Mutating a minibinder against serine/arginine repetitive matrix protein 2

The target is serine/arginine repetitive matrix protein 2 from Nocardioidaceae.

Target sequence: MTYRALVAALAALSLSAASCGASDGSPDAADPDLGTAGWGDGLVDHQAGYRLSDVRAEGGRAGRVRFELETGQAHVGELTSWYWSTDLRYFARAAVEPTRDGAWEAAFPASPGGPGHLVVAFDTGDEIGDLVLGADVDAPRAKHGLPKVRVAEGDTQKVGAYDVSLSGDLLLAQPSTLVLSVSSAGKQVEYAEAEVAGVSIASGAFVRFEAGADGTFSGTPSSPGRFRLMVDVMIADRPLHAVFERTAFG

Starting binder: QRALDLNPGSSFAGFWARVFRILRALDDDDDDDLDDEEFEEALESIRDYLSNYDGDDAKEYIKYLKEKR

Predicted starting complex, target first:
Amino acid sequence: MTYRALVAALAALSLSAASCGASDGSPDAADPDLGTAGWGDGLVDHQAGYRLSDVRAEGGRAGRVRFELETGQAHVGELTSWYWSTDLRYFARAAVEPTRDGAWEAAFPASPGGPGHLVVAFDTGDEIGDLVLGADVDAPRAKHGLPKVRVAEGDTQKVGAYDVSLSGDLLLAQPSTLVLSVSSAGKQVEYAEAEVAGVSIASGAFVRFEAGADGTFSGTPSSPGRFRLMVDVMIADRPLHAVFERTAFG
Amino acid sequence: QRALDLNPGSSFAGFWARVFRILRALDDDDDDDLDDEEFEEALESIRDYLSNYDGDDAKEYIKYLKEKR
Repeated sequence: MTYRALVAALAALSLSAASCGASDGSPDAADPDLGTAGWGDGLVDHQAGYRLSDVRAEGGRAGRVRFELETGQAHVGELTSWYWSTDLRYFARAAVEPTRDGAWEAAFPASPGGPGHLVVAFDTGDEIGDLVLGADVDAPRAKHGLPKVRVAEGDTQKVGAYDVSLSGDLLLAQPSTLVLSVSSAGKQVEYAEAEVAGVSIASGAFVRFEAGADGTFSGTPSSPGRFRLMVDVMIADRPLHAVFERTAFG
Repeated sequence: QRALDLNPGSSFAGFWARVFRILRALDDDDDDDLDDEEFEEALESIRDYLSNYDGDDAKEYIKYLKEKR
């Protein structure tokens, strides 16, 4: 039994309980609000007529993954993607571009090798709204060492000359707010852009956070337990990456 | 401040596009030639991004990219 099979079973069990109570019995969707907690967590590779397929690593040693997105008659012109290794030693946003033959390609700055998971997020452009689909990918193992992220032991991580702090609590199935701040030599530093995303260590459930005012980021975890959180922040034209861990209670 | 002088080329979208161009050029022999200065600038940005990774691992990956060129 694989880790993915256990995660899928737990997610399916949750959906089944809701479906048994009131839904029409469709296995793909019980509610058109598919971008809410438990629906947009990247645990399934198909939903609402959309399918992520033929996901594979290309080129051996490159941090590149090719995939197809079946959309029926809809046109999806833009995707956002993240990738992590199964052991979460690597977790980052991936660059995504369409290929000339109608597929998609994701790339990331490092190639961790071995088993991992790719998620893609997109706006369907209709009543379904946003979807997050995910699939496993087995990348060839690199000949050199695999990048391993350093996880902050508390709310603050030193990244280069900067202290990147992410505070706040995660609450299961509730909007949760995290607060990002950056300092250097004890003084607050402004940043141009930032992003926060998370993945459950136990379930692999993905959560994306939306930026708000004054360094706030809000998201709704769909799984209990420990989450690996990534923060991307642009400071003085330098793209910095920080990683934290938080437990979702509830 | 630099944050107030927003430059479209200094965004994460721009960074990710540059990463994609570099990795594609190194793997696919049919991409446009990369300028040496452009390549080194992109590597500095990737090094910044990987600075939170284990230092030996990140250095080996950067070395790999340089050698693959």

All structures and binding outcomes here are predictions, with no experiment behind them.

In silico, the Ser10Thr, Phe20Leu, Tyr49Arg mutant's affinity falls far below that of the starting binder, which remains the working design. Thr10 loses serine's hydrogen bond to target Asp237, and Leu20 covers less of the target's strands than phenylalanine. In helix 3, Arg49 forms a salt bridge with target Asp232 but gives up tyrosine's packing against Ala92 and Pro109. Any of these losses could contribute.

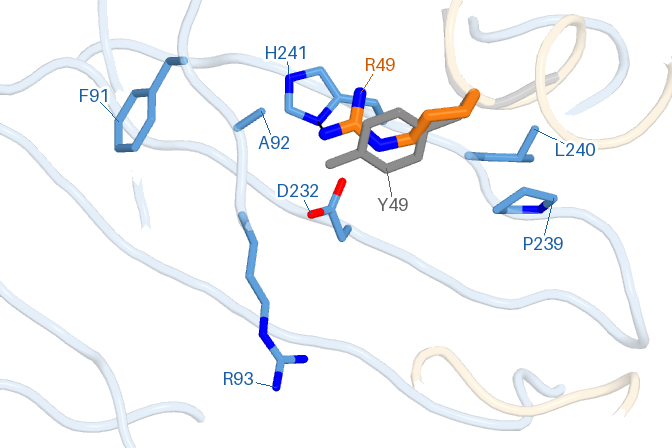
Tyr49Arg near target Ala92, Asp232, Pro239 and His241, with the old side chain gray, the new one orange and target residues blue. Throughout, dashed lines are the polar contacts of just the one model drawn; some don't hold up in repeat predictions, and the text doesn't count them.

One would expect the Phe12Trp mutant to bind about as tightly as the working design. In helix 2, the larger ring keeps phenylalanine's contacts with target Glu193, Asp232, Val233, Met234 and Pro239, reaches Arg93 and adds a hydrogen bond to the Glu193 backbone. The site apparently accommodates either ring, and the mutation is set aside.

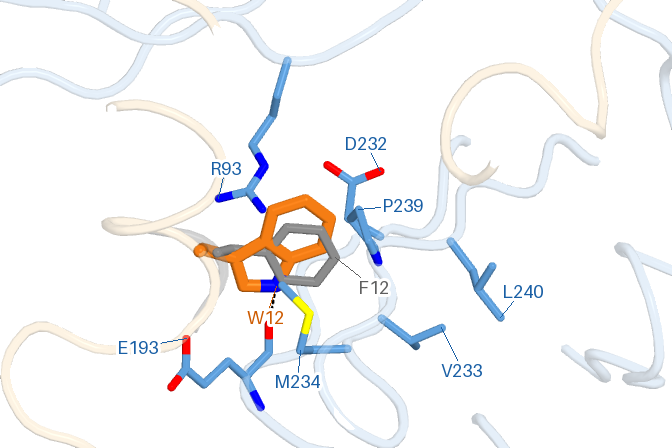
Phe12Trp among target Arg93, Glu193, Met234 and Pro239.

With Phe20Leu, Tyr49Arg and Asp54Tyr, the binder's predicted hold is essentially unchanged, and none is retained. The binder shifts, leaving Leu20 against only target Glu97 and Arg49 against only Pro239. Loop residue 54 trades its backbone hydrogen bond with target Lys148 for packing on Pro109 and Ala110 and a bond to the Pro109 backbone. The new arrangement may offset the losses.

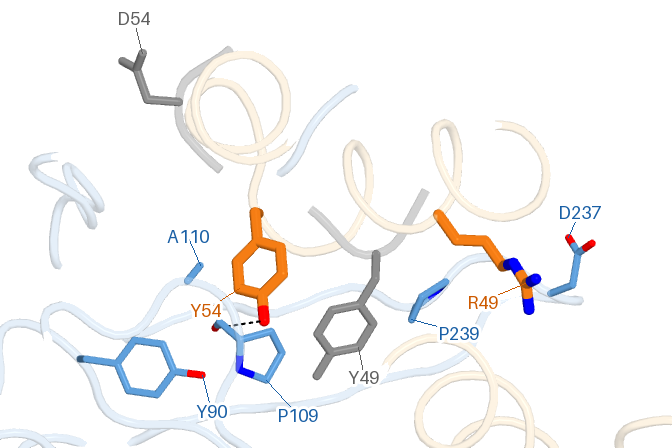
Tyr49Arg and Asp54Tyr near target Pro109, Ala110 and Pro239, with the old binder laid onto the new pose.

Predicted affinity after Pro8Ala, Phe12Trp and Tyr53Phe is improved, and this mutant becomes the working design. Position 8 makes no steady contact before or after, and Trp12 packs where phenylalanine did. Lacking a hydroxyl, loop residue Phe53 stays against target Tyr90, Pro147 and Val149, a largely nonpolar patch, though it loses contact with Lys148, Arg150 and His241. Phe12Trp was neutral alone, so the other mutations or the combination probably matter.

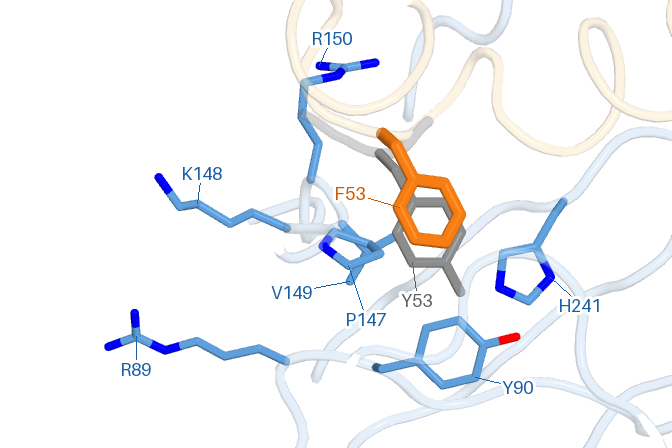
Tyr53Phe beside target Tyr90, Pro147 and Val149.

The Asn7Leu, Leu23Tyr, Lys68Tyr mutant's computed affinity is on par with the working design, which stands. Position 7 stays off the interface. Tyr23 keeps leucine's contact with target Ala107, reaches Gly63 and Arg64, and hydrogen-bonds to the Phe108 backbone. Tyr68 removes a positive charge near target Arg61 but only grazes that residue. These plausible gains bring no net benefit.

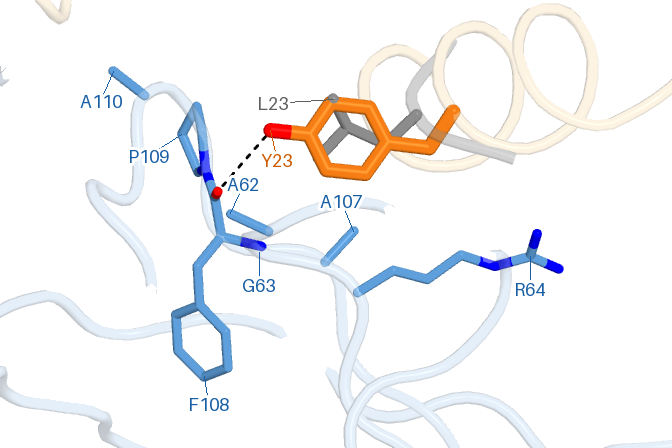
Leu23Tyr near target Gly63, Arg64, Ala107 and Phe108.

The Ala17Arg mutant should bind about as tightly as the working design, by prediction, and is not kept. Alanine has no steady contact from this part of helix 2, and arginine merely brushes target Glu97. Opposite charges probably offer little when they meet so loosely.

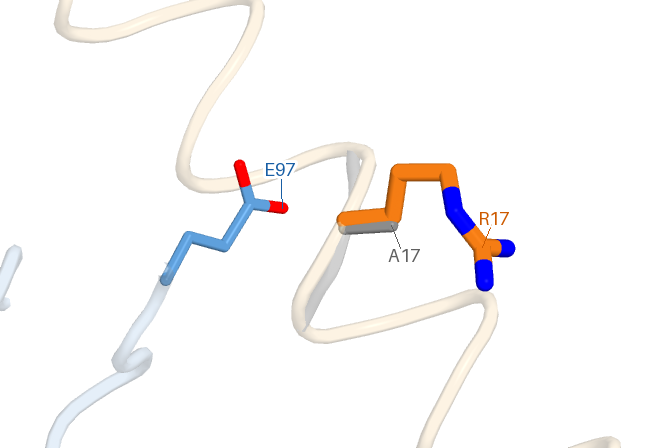
Ala17Arg near target Glu97.

With Phe20Trp, Asp27Ser and Tyr61Lys, the modelled hold loosens, and the mutant is discarded. Trp20 extends its packing to target Arg64 and Ala106, but Ser27 forfeits aspartate's salt bridges with Arg61 and Arg64. In helix 4, Lys61 still touches target Ala110 but loses tyrosine's hydrogen bond there and its packing on Pro109 and His144. These losses may outweigh the larger ring's reach.

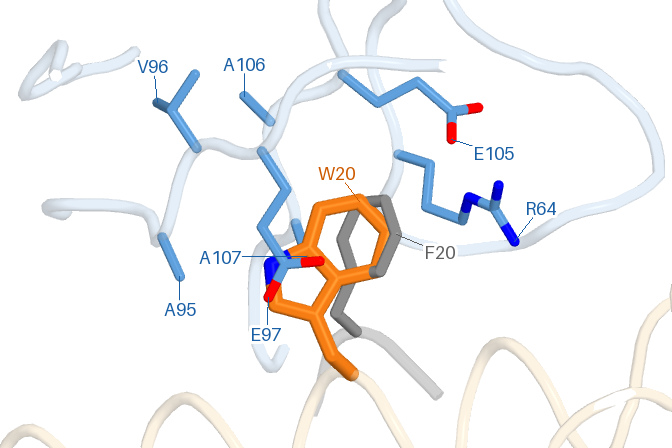
Phe20Trp against target Arg64, Ala95, Glu97, Glu105 and Ala107.

Computed affinity after Leu26Phe, Phe53Tyr and Glu60Leu is reduced, so the working design stays. Phe26 adds packing on target Arg61, while Leu60 loses glutamate's faint contact with His144 and Gly145. The restored Tyr53 again touches target Lys148 and His241. The contacts do not explain the decline, although it fits a preference for phenylalanine at 53.

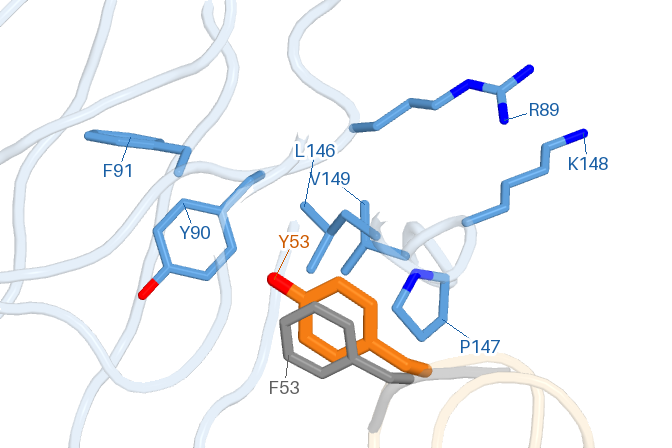
Phe53Tyr near target Tyr90, Pro147, Lys148 and Val149.

In silico, the Asp48Leu, Tyr49Lys, Phe53Asn mutant's affinity drops steeply, and it is rejected. No reliable bound arrangement emerges, so its contacts are unknown. The mutations remove Asp48's salt bridge with target Arg238, Tyr49's ring beside Pro109 and His241, and Phe53's ring on the nonpolar patch. Losing these neighboring supports together is plausibly too much.

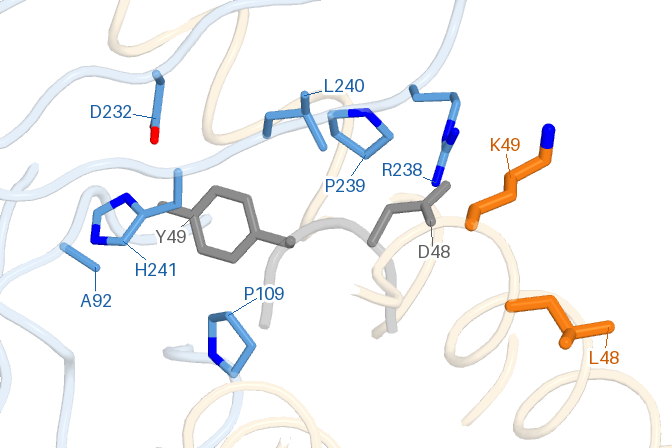
Tyr49Lys and Asp48Leu near target Asp232, Arg238 and His241, with the mutant laid onto the earlier design's pose.

One would expect the Ala8His, Trp12Tyr, Phe20Val mutant to bind far more weakly than the working design, which is retained. His8, like alanine, has no steady contact. Tyr12 hydrogen-bonds to target Arg93 and keeps Met234 but abandons Glu193, Asp232, Val233 and Pro239. Val20 scarcely reaches target Ala95 and Ala107, where phenylalanine packed. Thinner packing along helix 2 is a possible cause.

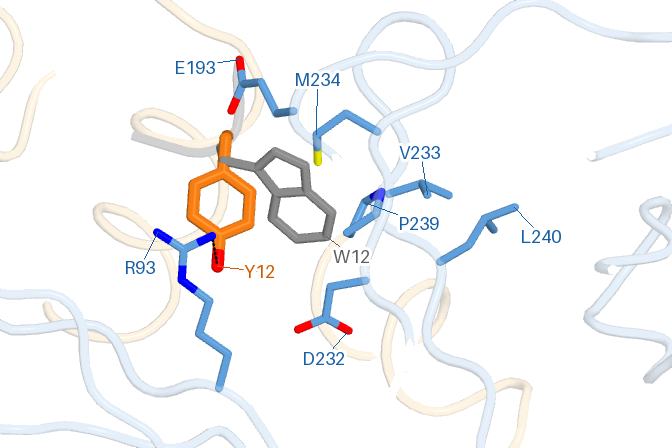
Trp12Tyr among target Arg93, Glu193, Met234 and Pro239.

With Asn7Lys, the predicted hold stays about the same, and the mutation is not adopted. Neither side chain makes steady contact from helix 1, so the added charge presumably finds no partner.

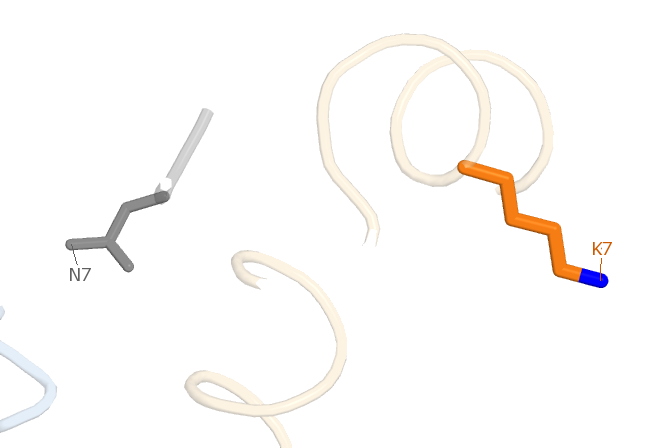
Asn7Lys with the old binder laid onto the new pose and no target residue close enough to draw.

Predicted affinity after Tyr49Arg alone is greatly reduced, and tyrosine stays. The mutant has no dependable bound arrangement. Tyr49 packed on target Ala92, Pro109, Asp232, Pro239 and His241 and hydrogen-bonded to Asp232 and His241. A flexible, charged chain apparently cannot replace that ring in this setting, even with an aspartate nearby. Arginine was tolerated only alongside other mutations, including Asp54Tyr, in a shifted pose.

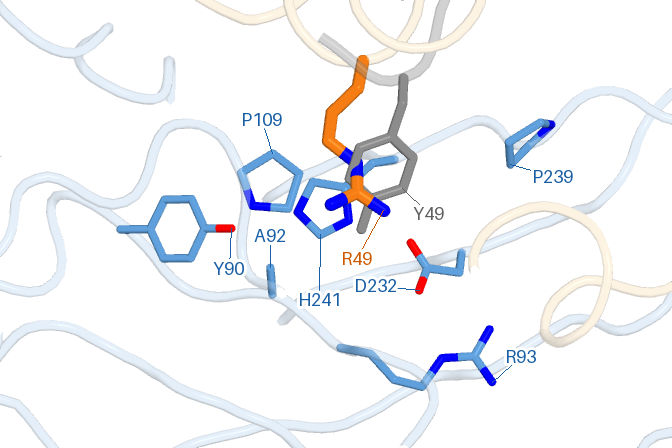
Tyr49Arg near target Ala92, Pro109, Asp232 and His241.

The Phe20Asn mutant's computed affinity improves on the working design, and it takes over that role. Phenylalanine lay across target Ala95, Glu97, Glu105 and Ala107, whereas asparagine gives up that packing and hydrogen-bonds to Glu105. A small polar donor may suit this acidic surface better than a hydrophobic group. Elsewhere, binder Tyr49 loses its contacts with target Asp232, suggesting that they are dispensable.

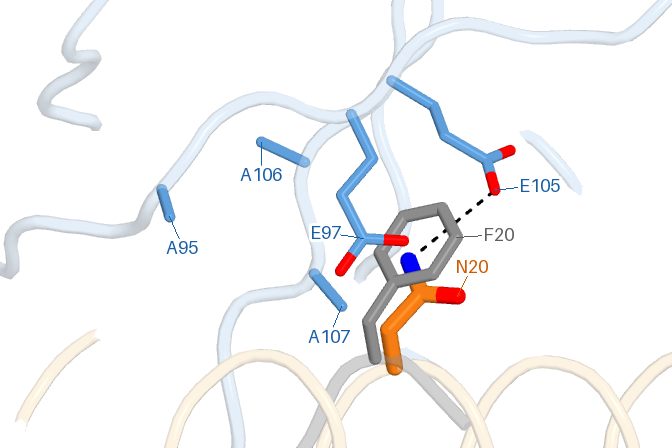
Phe20Asn near target Glu97, Glu105 and Ala107.

On this background, one would expect the Ala17Arg mutant to bind about as tightly as the working design, so alanine stays. Arginine again only skims target Glu97, and a new hydrogen bond from binder Asp27 to the target's Arg61 backbone brings no evident gain.

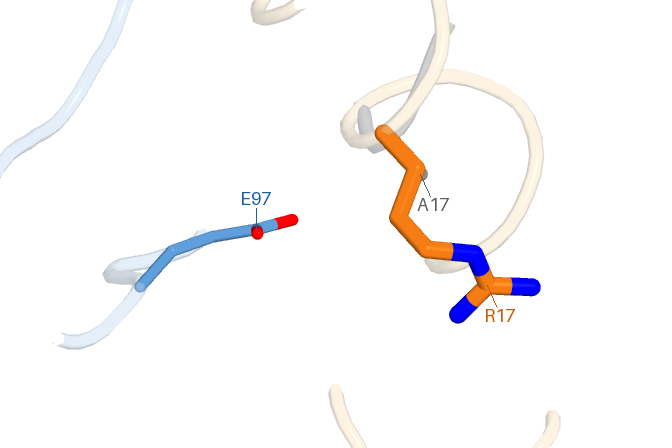
Ala17Arg beside target Glu97.

With Leu4Phe, the modelled hold is much as before, and the mutation is dropped. Neither residue steadily touches the target from helix 1. Binder Asn20 picks up a hydrogen bond to target Glu97, without apparent benefit.

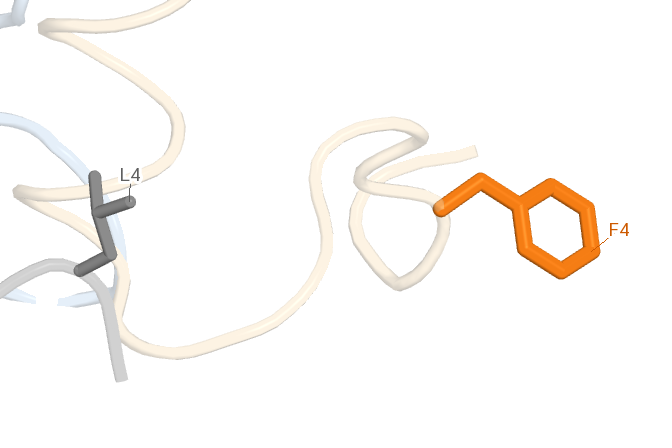
Leu4Phe with the old binder laid onto the new pose and no target residue within drawing range.

Computed affinity after Leu4Phe, Leu23Tyr and Asp48Ser is sharply reduced, and none is carried forward. Phe4 remains off the interface. Tyr23 exchanges leucine's packing on target Arg64 and Ala107 for contact with Gly63 and hydrogen bonds to the Phe108 and Ala110 backbones. Ser48 leaves target Arg238 for Pro239. Leu4Phe was neutral alone and Tyr23 was tolerated in an earlier combination, so losing the acid beside Arg238 is a suspect, though an unproven one.

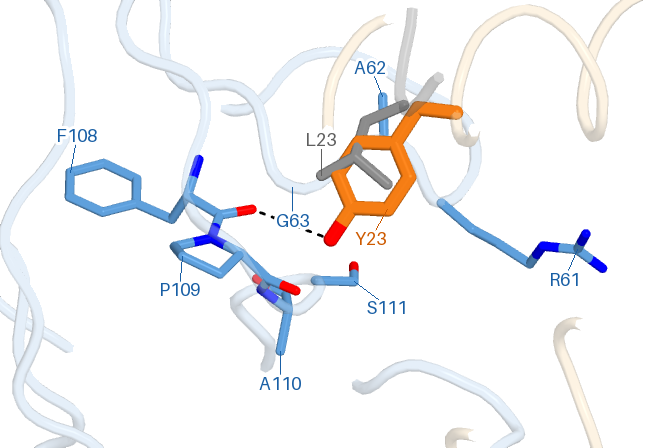
Leu23Tyr near target Gly63, Phe108 and Ala110.

In silico, the Gly55Pro mutant's affinity matches that of the working design, and glycine stays. Neither residue makes steady contact from the start of helix 4. Nearby, binder Asp57 gains a hydrogen bond to the backbone of target Lys148 as Phe53 loses contact with that residue, perhaps an even exchange.

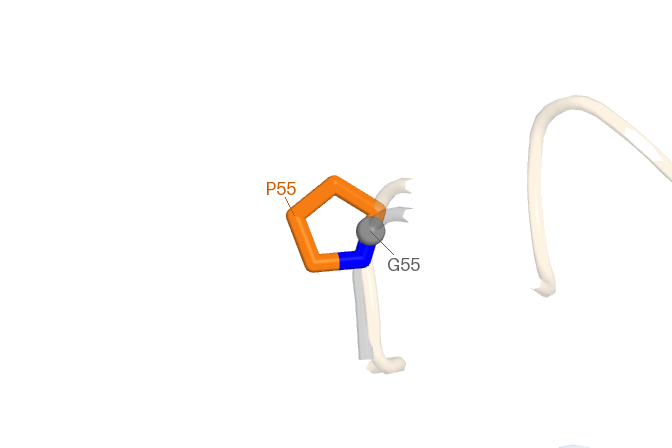
Gly55Pro, with no target residue close enough to draw.

The best design overall carries Pro8Ala, Phe12Trp, Phe20Asn and Tyr53Phe, and is predicted to bind more tightly than the starting binder.

Final sequence: QRALDLNAGSSWAGFWARVNRILRALDDDDDDDLDDEEFEEALESIRDYLSNFDGDDAKEYIKYLKEKR

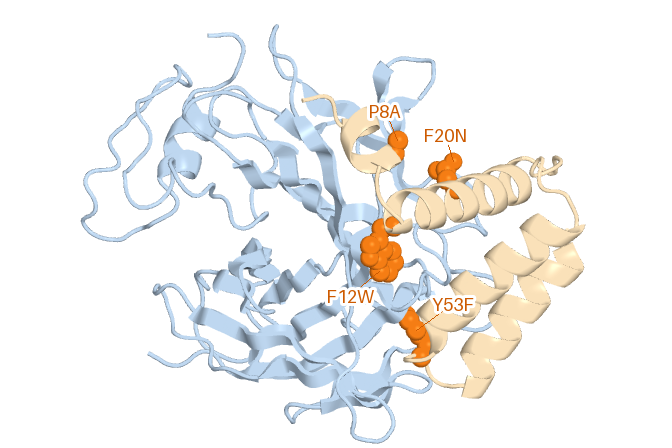
The whole final complex, with the target pale blue, the binder pale orange and side chains that differ from the start as orange spheres.

The predictions favor an interface built on aromatic side chains. The clearest case is binder Tyr49, against target Pro109 and His241. Position 12 suits tryptophan or phenylalanine against target Val233, Met234 and Pro239, and position 53 appears to prefer phenylalanine against Tyr90, Pro147 and Val149. Binder Trp16, never mutated, and Tyr61 add packing around target Pro109, while the loop at 52 to 54 pairs its backbone with target Lys148 and Arg150.

At the charged surfaces, the predictions favor asparagine at binder position 20, facing target Glu105. On weaker evidence from combined mutations, they also favor aspartates at 27 and 48, facing target Arg64 and Arg238. They discourage a positive side chain at 49 and, less certainly, tyrosine at 12 or lysine at 61. The single mutations tried at 4, 7, 17 and 55, which barely meet the target or miss it altogether, offer no predicted gain.